Minibinder mutations against a PIN domain-containing protein

The target is a PIN domain-containing protein from the Rhizobium/Agrobacterium group.

Target sequence: MLKQDAKSNRRMLLLDTTILSARARKRPPEGLRDWLAEASEVAHLCICFPVLMEIKRGLYLSRDEDTKARVLRAIEDIEQSDFFYLGLGRETEDILAQMMASPALKKFWFPNPAQRRQRVSHDLMISAVAITYGTPIVTTDGDFAEIDRYFSLPGVYNPLTGKWVVISVEPIELPRIKGSLADPTM

Starting minibinder, 89 residues: GLEELVKEMEELKAKMWDQVSALVRNYVNLALAYARIIAKDPDNEEAKERLAQVLKQFEENFEQWEKDLPGAEDTRRFMKAVREFLALI

Backbone model:
């Protein structure tokens, strides 16, 4: 049993905006914060450009000084954390371009005139980074499972359900969010 | 049978890994993950459907973008092994 799997057995997990944006709340959900601590013991937690950009965008959209201070502190906490920053590689350009050219994925990129607000979708870019690095995505957002139907992803894990919505490229045991919010019988 | 095809897929992955794109690597790993699940649990219909989905996407992408790149011959053999695996289940 002299396989190199032990040397390459590092696990990376790419956190999407739904996971990290909770850190910027006045009172971050305790179960999610505890989950991040537990997950960091078994995996390298990664972030990428679109996730951090959305959090920083919240700073510039804030009209309230207390909110600005909270978001600034959250950004500082993220920058002082042991998160791995996954950059945009050249293959990320090609993957994202193919996704944006797919008619089935147009709704994740092209504005929908029926919606009151128009936002550039970051789910395609997060997915392209995940494919580039072969890293599963951690999210509570159902959109990644739909993207997987057209561009297969290296895994999608929902920490609220404890389920791999898309199986991991390599097996990894992950905790689920638990605590007082998950057990109201106390 | 199924285990022989999984071993062939693993050997081809090891041979081509450093020559192929991230997209090909992604499809190779996904196909192996589903094939291993199915080999241990042949009644897993969801895994069979997902493996077929992965192969379809893999073949379409390969024909458009990857067929003339390094590692293409081993990639064709990998996709053929996946197709043979699907034919057995």
């Amino acid at each position: 049993m002299l396989k190199q799997d032990a040397k390459s057995n590092r696990r990376m997990l790419l956190l999407d905006t739904t996971i990290l944006s909770a850190r910027a709340r006045k009172r971050p959900p305790e179960g999610l914060r505890d989950w991040l601590a537990e997950a960091s013991e078994v995996a390298h937690l990664c972030i990428c450009f679109p996730v951090l950009m959305e959090i920083k965008r919240g700073l510039y959209l804030s009209r309230d000084e207390d909110t600005k201070a909270r978001v600034l502190r959250a950004i500082e906490d993220i920058e002082q954390s042991d998160f791995f920053y996954l950059g945009l590689g050249r293959e990320t350009e090609d993957i994202l371009a193919q996704m944006m050219a797919s008619p089935a994925l147009k709704k994740f990129w092209f504005p929908n005139p029926a919606q009151r607000r128009q936002r550039v979708s970051h789910d395609l870019m997060i997915s392209a980074v995940a494919i580039t690095y072969g890293t599963p995505i951690v999210t509570t957002d159902g959109d990644f499972a739909e993207i997987d139907r057209y561009f297969s992803l290296p895994g999608v894990y929902n920490p609220l359900t404890g389920k791999w919505v898309v199986i991991s490229v390599e097996p990894i045991e992950l905790p689920r969010i638990k605590g007082s919010l998950a057990d109201p019988t106390m | 049978g199924l285990e022989e095809l999984v071993k062939e897929m693993e050997e081809l992955k090891a041979k081509m890994w450093d020559q192929v794109s991230a997209l090909v690597r992604n499809y190779v790993n996904l196909a192996l993950a589903y094939a291993r699940i199915i080999a241990k649990d042949p009644d897993n219909e969801e895994a069979k459907e997902r493996l077929a989905q992965v192969l379809k996407q893999f073949e379409e992408n390969f024909e458009q973008w990857e067929k003339d790149l390094p590692g293409a011959e081993d990639t064709r053999r990998f996709m053929k092994a996946v197709r043979e695996f699907l034919a057995l289940i």

All structures and outcomes here are computed predictions, and none has been measured in the lab.

The first candidate is Arg50→Ile, and against the incumbent (the best design so far, here the starting one) it is predicted to be far worse. Arg50, on the binder's third helix, forms a salt bridge with the target's Asp148. Isoleucine has neither the charge nor the reach for that, and the binder can no longer be placed on the target with confidence.

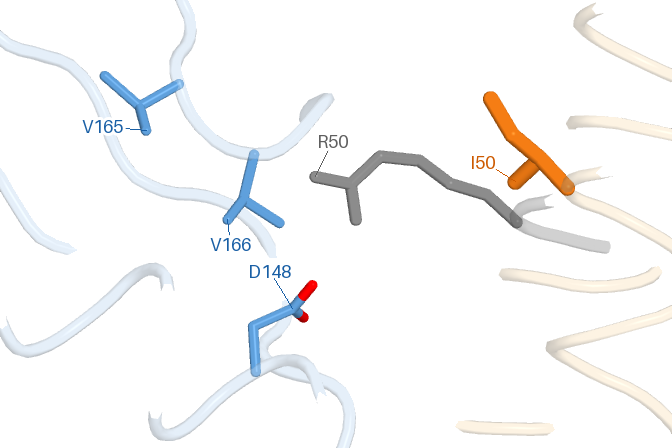
Arg50→Ile, with the old side chain in gray, the new one in orange, and target residues Asp148, Val165 and Val166 in blue. The close-ups each come from a single predicted structure, whose polar contacts are dashed; the text counts only contacts that most of the models share.

Bearing Arg50→Gln, the binder is predicted to bind much less strongly than the incumbent. Glutamine can donate hydrogen bonds, but it is neutral and shorter than arginine, so it cannot reproduce the salt bridge to target Asp148. No reliable pose emerges, which suggests that polarity alone is not enough here.

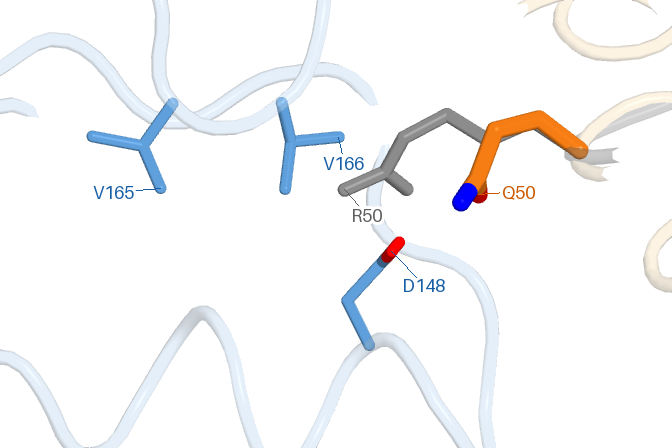
Arg50→Gln, laid onto the earlier design's pose, with target Asp148, Val165 and Val166.

The next mutation is Arg50→Met, and the computed verdict is that it destabilizes binding. The charge pairing with target Asp148 is gone, and the binding mode is again uncertain. The penalty is smaller than with isoleucine or glutamine, perhaps because methionine resembles arginine's long, flexible stem, though there are no dependable contacts to confirm that.

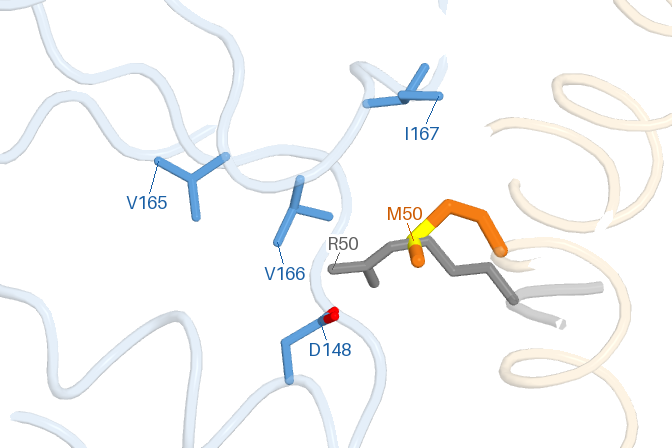
Arg50→Met beside target Asp148, Val165, Val166 and Ile167.

Arg50→Val, set against the incumbent, is predicted to be far worse. Valine is short, beta-branched and a mediocre helix former, with nothing to offer target Asp148, and the complex has no trustworthy arrangement. All four replacements remove the positive charge, so the lost salt bridge is the likeliest common cause. The binder keeps Arg50.

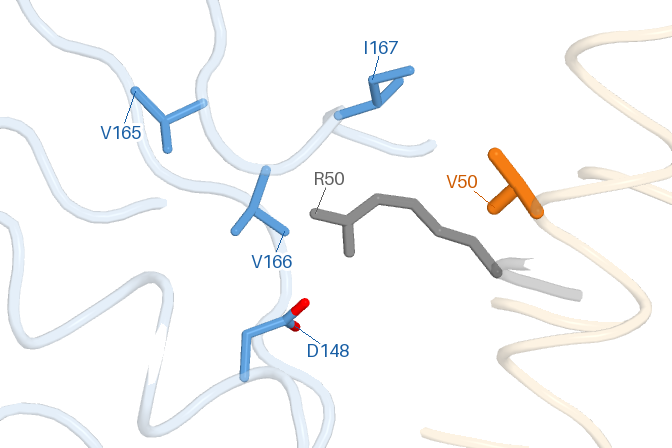
Arg50→Val with target Asp148, Val165, Val166 and Ile167.

With Glu46→Gln, the binder is predicted to bind more strongly. Glu46, on the third helix, has no consistent contact with the target, whereas glutamine rests against Ile167 in a target loop. A neutral amide is plausibly easier than a carboxylate to place beside a hydrophobic side chain. Elsewhere, binder Tyr27 gains a hydrogen bond to the backbone of target Ser152, while binder Trp65 loses contact with target Gln98. This candidate becomes the incumbent.

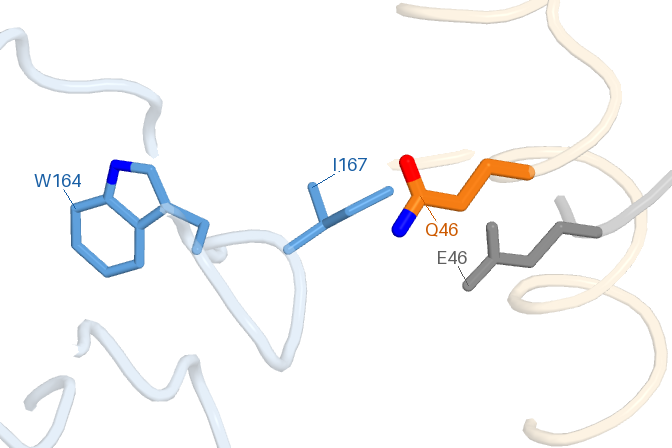
Glu46→Gln near target Trp164 and Ile167.

For Ser21→Glu, the modelled verdict is roughly neutral for binding. Ser21 sits in a binder loop and only grazes target Glu91. Glutamate hydrogen-bonds to target Gln98, but also brings its negative charge close to target Asp94, and the two effects may cancel. Other contacts trade off too: binder Leu23 picks up target Phe151, for example, while binder Ala22 lets go of target Thr132. Serine stays.

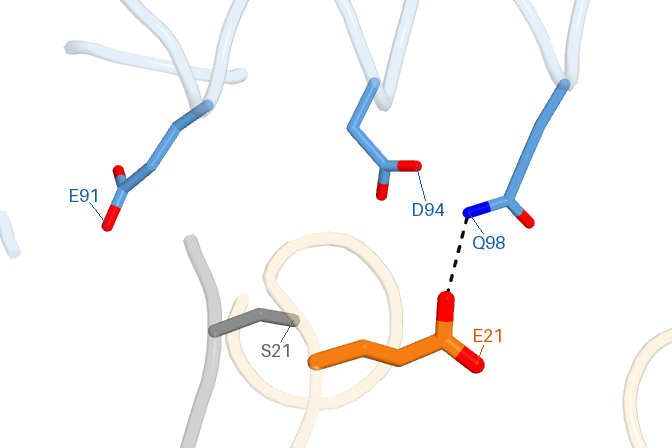
Ser21→Glu with target Glu91, Asp94 and Gln98.

Gln53→Lys comes out about equivalent to the incumbent in the prediction. On the third helix, Gln53 hydrogen-bonds to both the backbone and the side chain of target Asp148. Lysine keeps the backbone bond, forms a salt bridge with that aspartate and adds a hydrogen bond to target Ser152. Among other shifts, however, binder Gln57 loses its contacts with target Asp148 and Tyr150, so the gain may come at a neighbor's expense. The mutation is not kept.

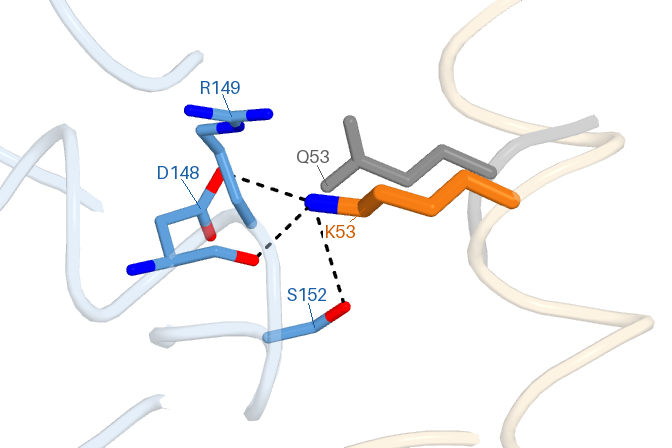
Gln53→Lys beside target Asp148, Arg149 and Ser152.

Carrying Tyr27→Trp, the binder is expected to bind with about the same strength. Tyr27, on the second helix, lies against target Ser152 and hydrogen-bonds to its backbone. Tryptophan gives up both contacts to lean on target Phe151, and the packing of binder Ala22, Leu23 and Leu30 rearranges. It looks like an even exchange of a polar contact for a nonpolar one, and the incumbent stands.

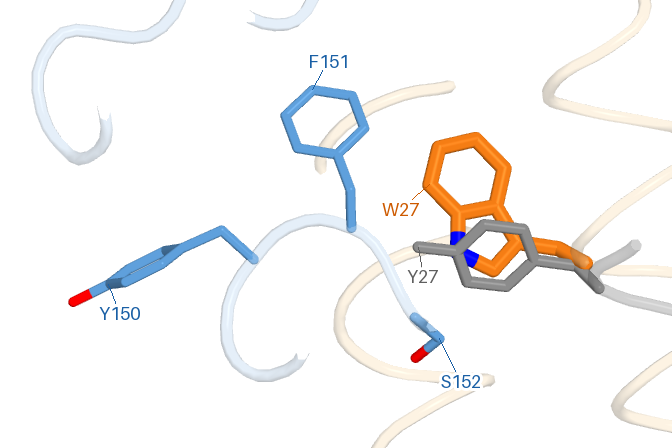
Tyr27→Trp with target Tyr150, Phe151 and Ser152.

The next mutation is Leu30→Pro, and the predicted verdict is strongly destabilizing for binding. From the second helix, Leu30 touches target Ser152, Leu153, Pro154 and Val169, spanning two loop segments. With proline, no convincing bound pose is found. Proline removes much of that hydrophobic reach and lacks the backbone NH that a helix needs, so lost packing and a distorted helix could both contribute. Leucine stays.

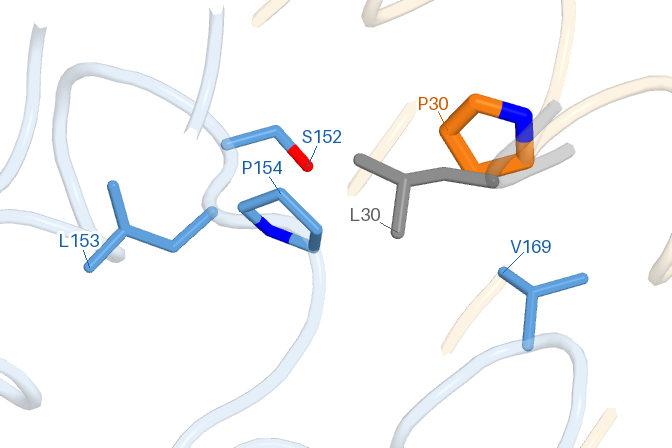
Leu30→Pro among target Ser152, Leu153, Pro154 and Val169.

Gln57→Asn, compared with the incumbent, is predicted to be better. From the third helix, Gln57 hydrogen-bonds to the target backbone at Asp148, Arg149 and Ser152, bonds to the Ser152 side chain and lies against Tyr150. Asparagine, one methylene shorter, keeps all of these except the Ser152 backbone bond. Meanwhile binder Leu23, Tyr34 and Arg50 gain contacts with target Phe151, Val169 and Leu153 respectively, although binder Ala22 and Gln53 lose some. The shorter amide may let the helices settle more snugly. This is the new incumbent.

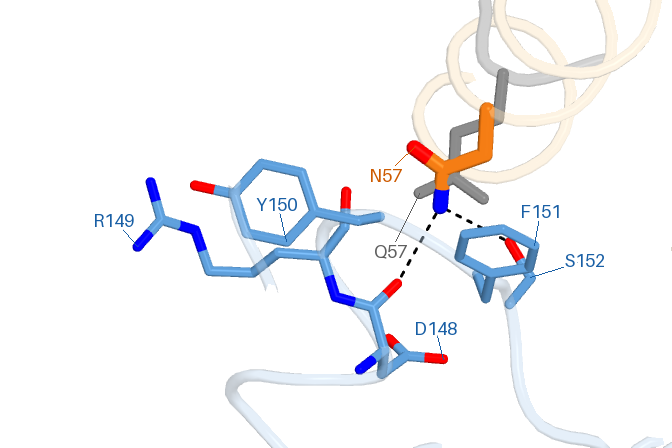
Gln57→Asn with the target stretch from Asp148 to Ser152.

Bearing Asn57→Leu, the binder is predicted to bind far less strongly. Leucine is close to asparagine in size and shape, and it sits against target Arg149 and Tyr150, but it makes none of the amide's hydrogen bonds. Binder Tyr34, Gln53 and Asn61 also lose contacts. The likely cost is covering polar target groups without giving them a partner, and asparagine is retained.

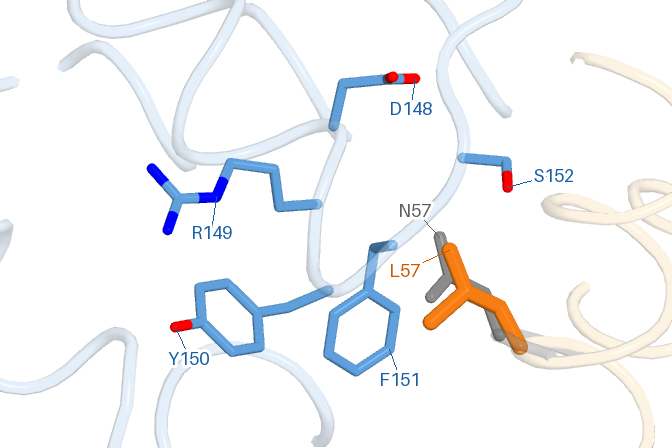
Asn57→Leu alongside target residues Asp148 through Ser152.

For Val54→Gln, the computed verdict is destabilizing for binding. Old and new side chains alike only brush target Ser152 from the third helix, so direct contacts explain little. The adjacent binder Gln53 does lose its hydrogen bond to the backbone of target Arg149, which hints at an indirect effect. Valine stays.

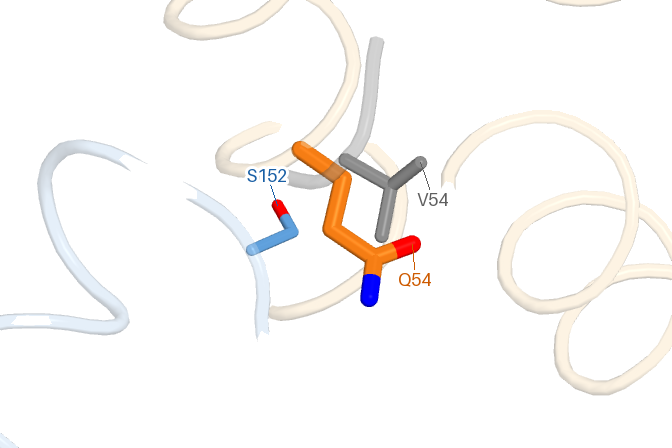
Val54→Gln near target Ser152.

Tyr34→Phe, set against the incumbent, is predicted to be better. Tyr34, on the second helix, hydrogen-bonds to the backbone of target Ile167 and touches Val169. Phenylalanine gives up the bond and packs against both residues, and binder Arg50 now reaches target Ile167 too. These aliphatic loop residues apparently suit a plain ring better than a hydroxyl-bearing one. The candidate takes over as incumbent, with Gln46 and Asn57 carried along.

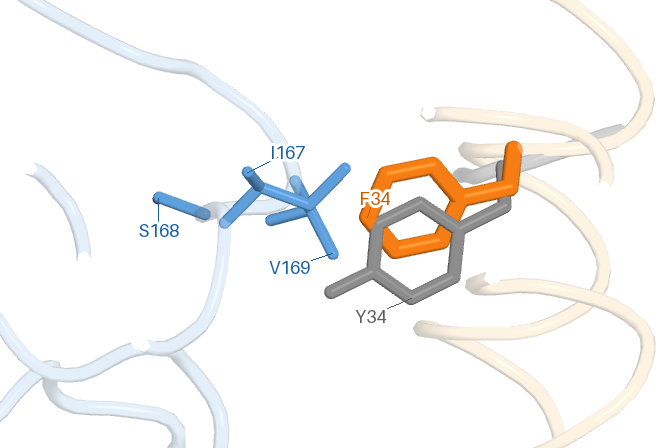
Tyr34→Phe beside target Ile167, Ser168 and Val169.

With Ala22→Asp, the binder is expected to bind less strongly. Ala22, on the second helix, sits against target Glu91. Aspartate keeps that contact, touches target Thr132 and forms a salt bridge with target Lys3, but it also puts a negative charge next to Glu91. Binder Arg25 loses its own salt bridge to that glutamate, so repulsion probably outweighs the new pairing. Alanine is kept.

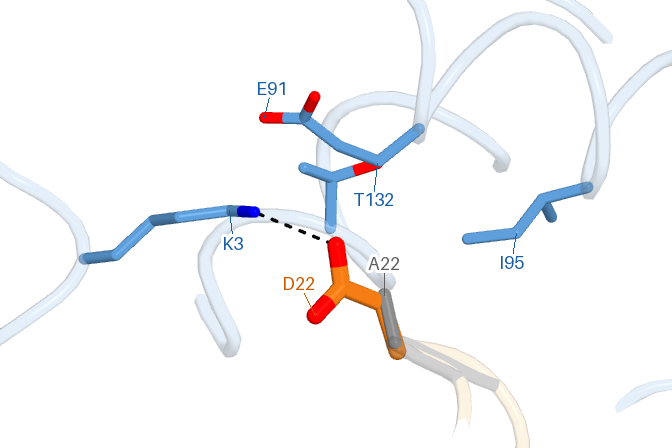
Ala22→Asp with target Lys3, Glu91, Ile95 and Thr132.

The next mutation is Leu23→Val, and the modelled verdict is that it destabilizes binding. Leu23, on the second helix, rests on target Phe151. Valine touches that ring as well as target Ile95 and Gln98, so the local contacts do not account for the drop. Valine's poorer fit to a helix may matter, as may binder Arg50 slipping off target Ile167. The incumbent is unchanged.

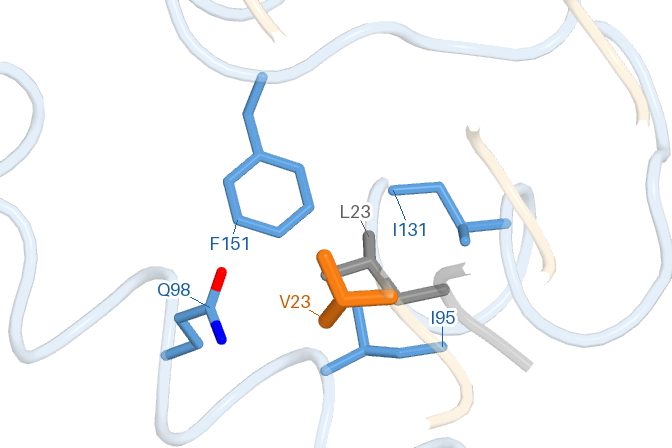
Leu23→Val among target Ile95, Gln98, Ile131 and Phe151.

Asn57→Met comes out far worse than the incumbent in the prediction. In the incumbent, Asn57 hydrogen-bonds to the target's Asp148 backbone and to Ser152. Methionine merely lies against target Arg149 and Tyr150, and binder Gln53 loses its bond to the Arg149 backbone. This echoes leucine, and suggests that a flexible hydrophobic chain is no substitute for the amide either. Asparagine stays.

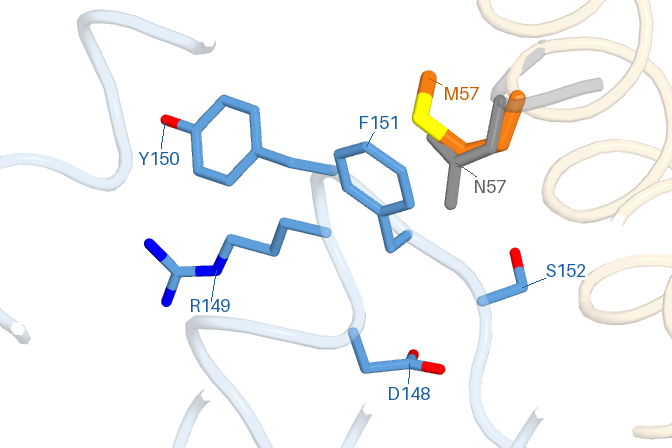
Asn57→Met with target residues Asp148 through Ser152.

Carrying Asn61→Gln, the binder is predicted to bind less strongly. At this third-helix position, both amides hydrogen-bond to the backbone of target Tyr150 and touch Phe151. The differences lie elsewhere: binder Phe34 loses target Val169, binder Arg50 loses target Ile167, and binder Trp65 trades target Ala101 for Phe151. Keeping the same bond with a longer side chain may nudge the binder out of position. The mutation is dropped.

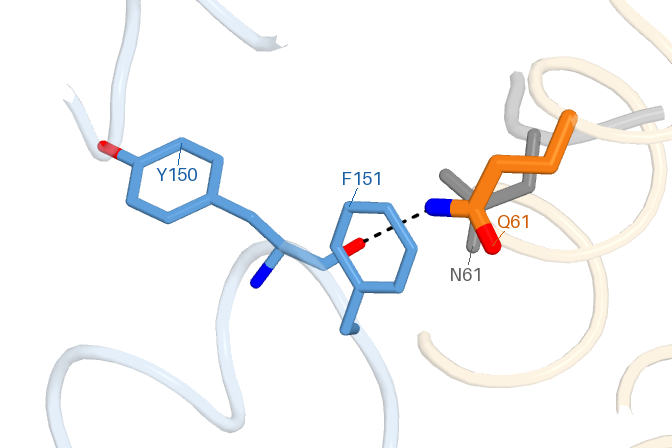
Asn61→Gln beside target Tyr150 and Phe151.

The best design overall is Glu46→Gln/Gln57→Asn/Tyr34→Phe. It is predicted to be far better than the starting design, and its interface is modelled with confidence.

Final sequence: GLEELVKEMEELKAKMWDQVSALVRNYVNLALAFARIIAKDPDNEQAKERLAQVLKNFEENFEQWEKDLPGAEDTRRFMKAVREFLALI

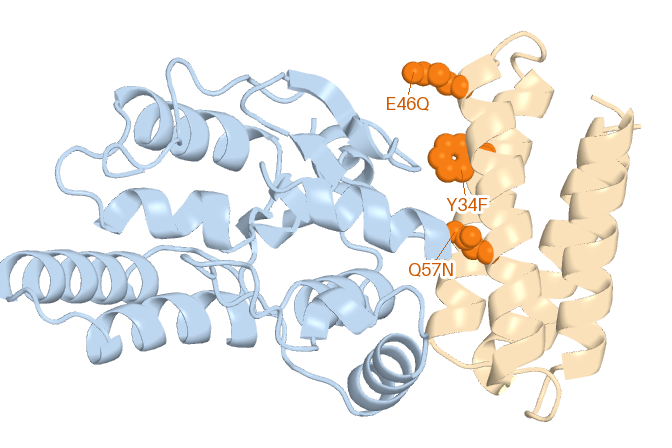
The whole final complex, with the target in pale blue, the binder in pale orange, and the side chains from Glu46→Gln/Gln57→Asn/Tyr34→Phe as orange spheres.

For this target, the predictions favor a binder whose third helix meets the stretch from Asp148 to Leu153 with polar side chains. Binder position 50 wants arginine, which pairs with target Asp148, bonds to the Leu153 backbone and lies against Ile167. Binder Gln53, Asn57 and Asn61 all hydrogen-bond to the target backbone where its helix ends. At positions 57 and 61 length matters, with asparagine preferred over glutamine.

On the binder's second helix, the predictions favor hydrophobic side chains facing the target loops: Leu23 on target Phe151, Leu30 on target Ser152 and Val169, and Phe34 on target Ile167 and Val169. Binder Asn26 and Tyr27 add hydrogen bonds to the target's Ser152 backbone, while a small Ala22 and a positive Arg25 face target Glu91. Neutral glutamine is preferred to glutamate at binder position 46, although its contact with target Ile167 is not a steady feature of the final interface.

The changes the predictions disfavor in the binder are an uncharged residue at 50, a hydrophobic one at 57, proline at 30, aspartate at 22, valine at 23 and glutamine at 54 or 61. Glutamate at 21, tryptophan at 27 and lysine at 53 are tolerated without a predicted gain, so a new contact should always be weighed against what it displaces.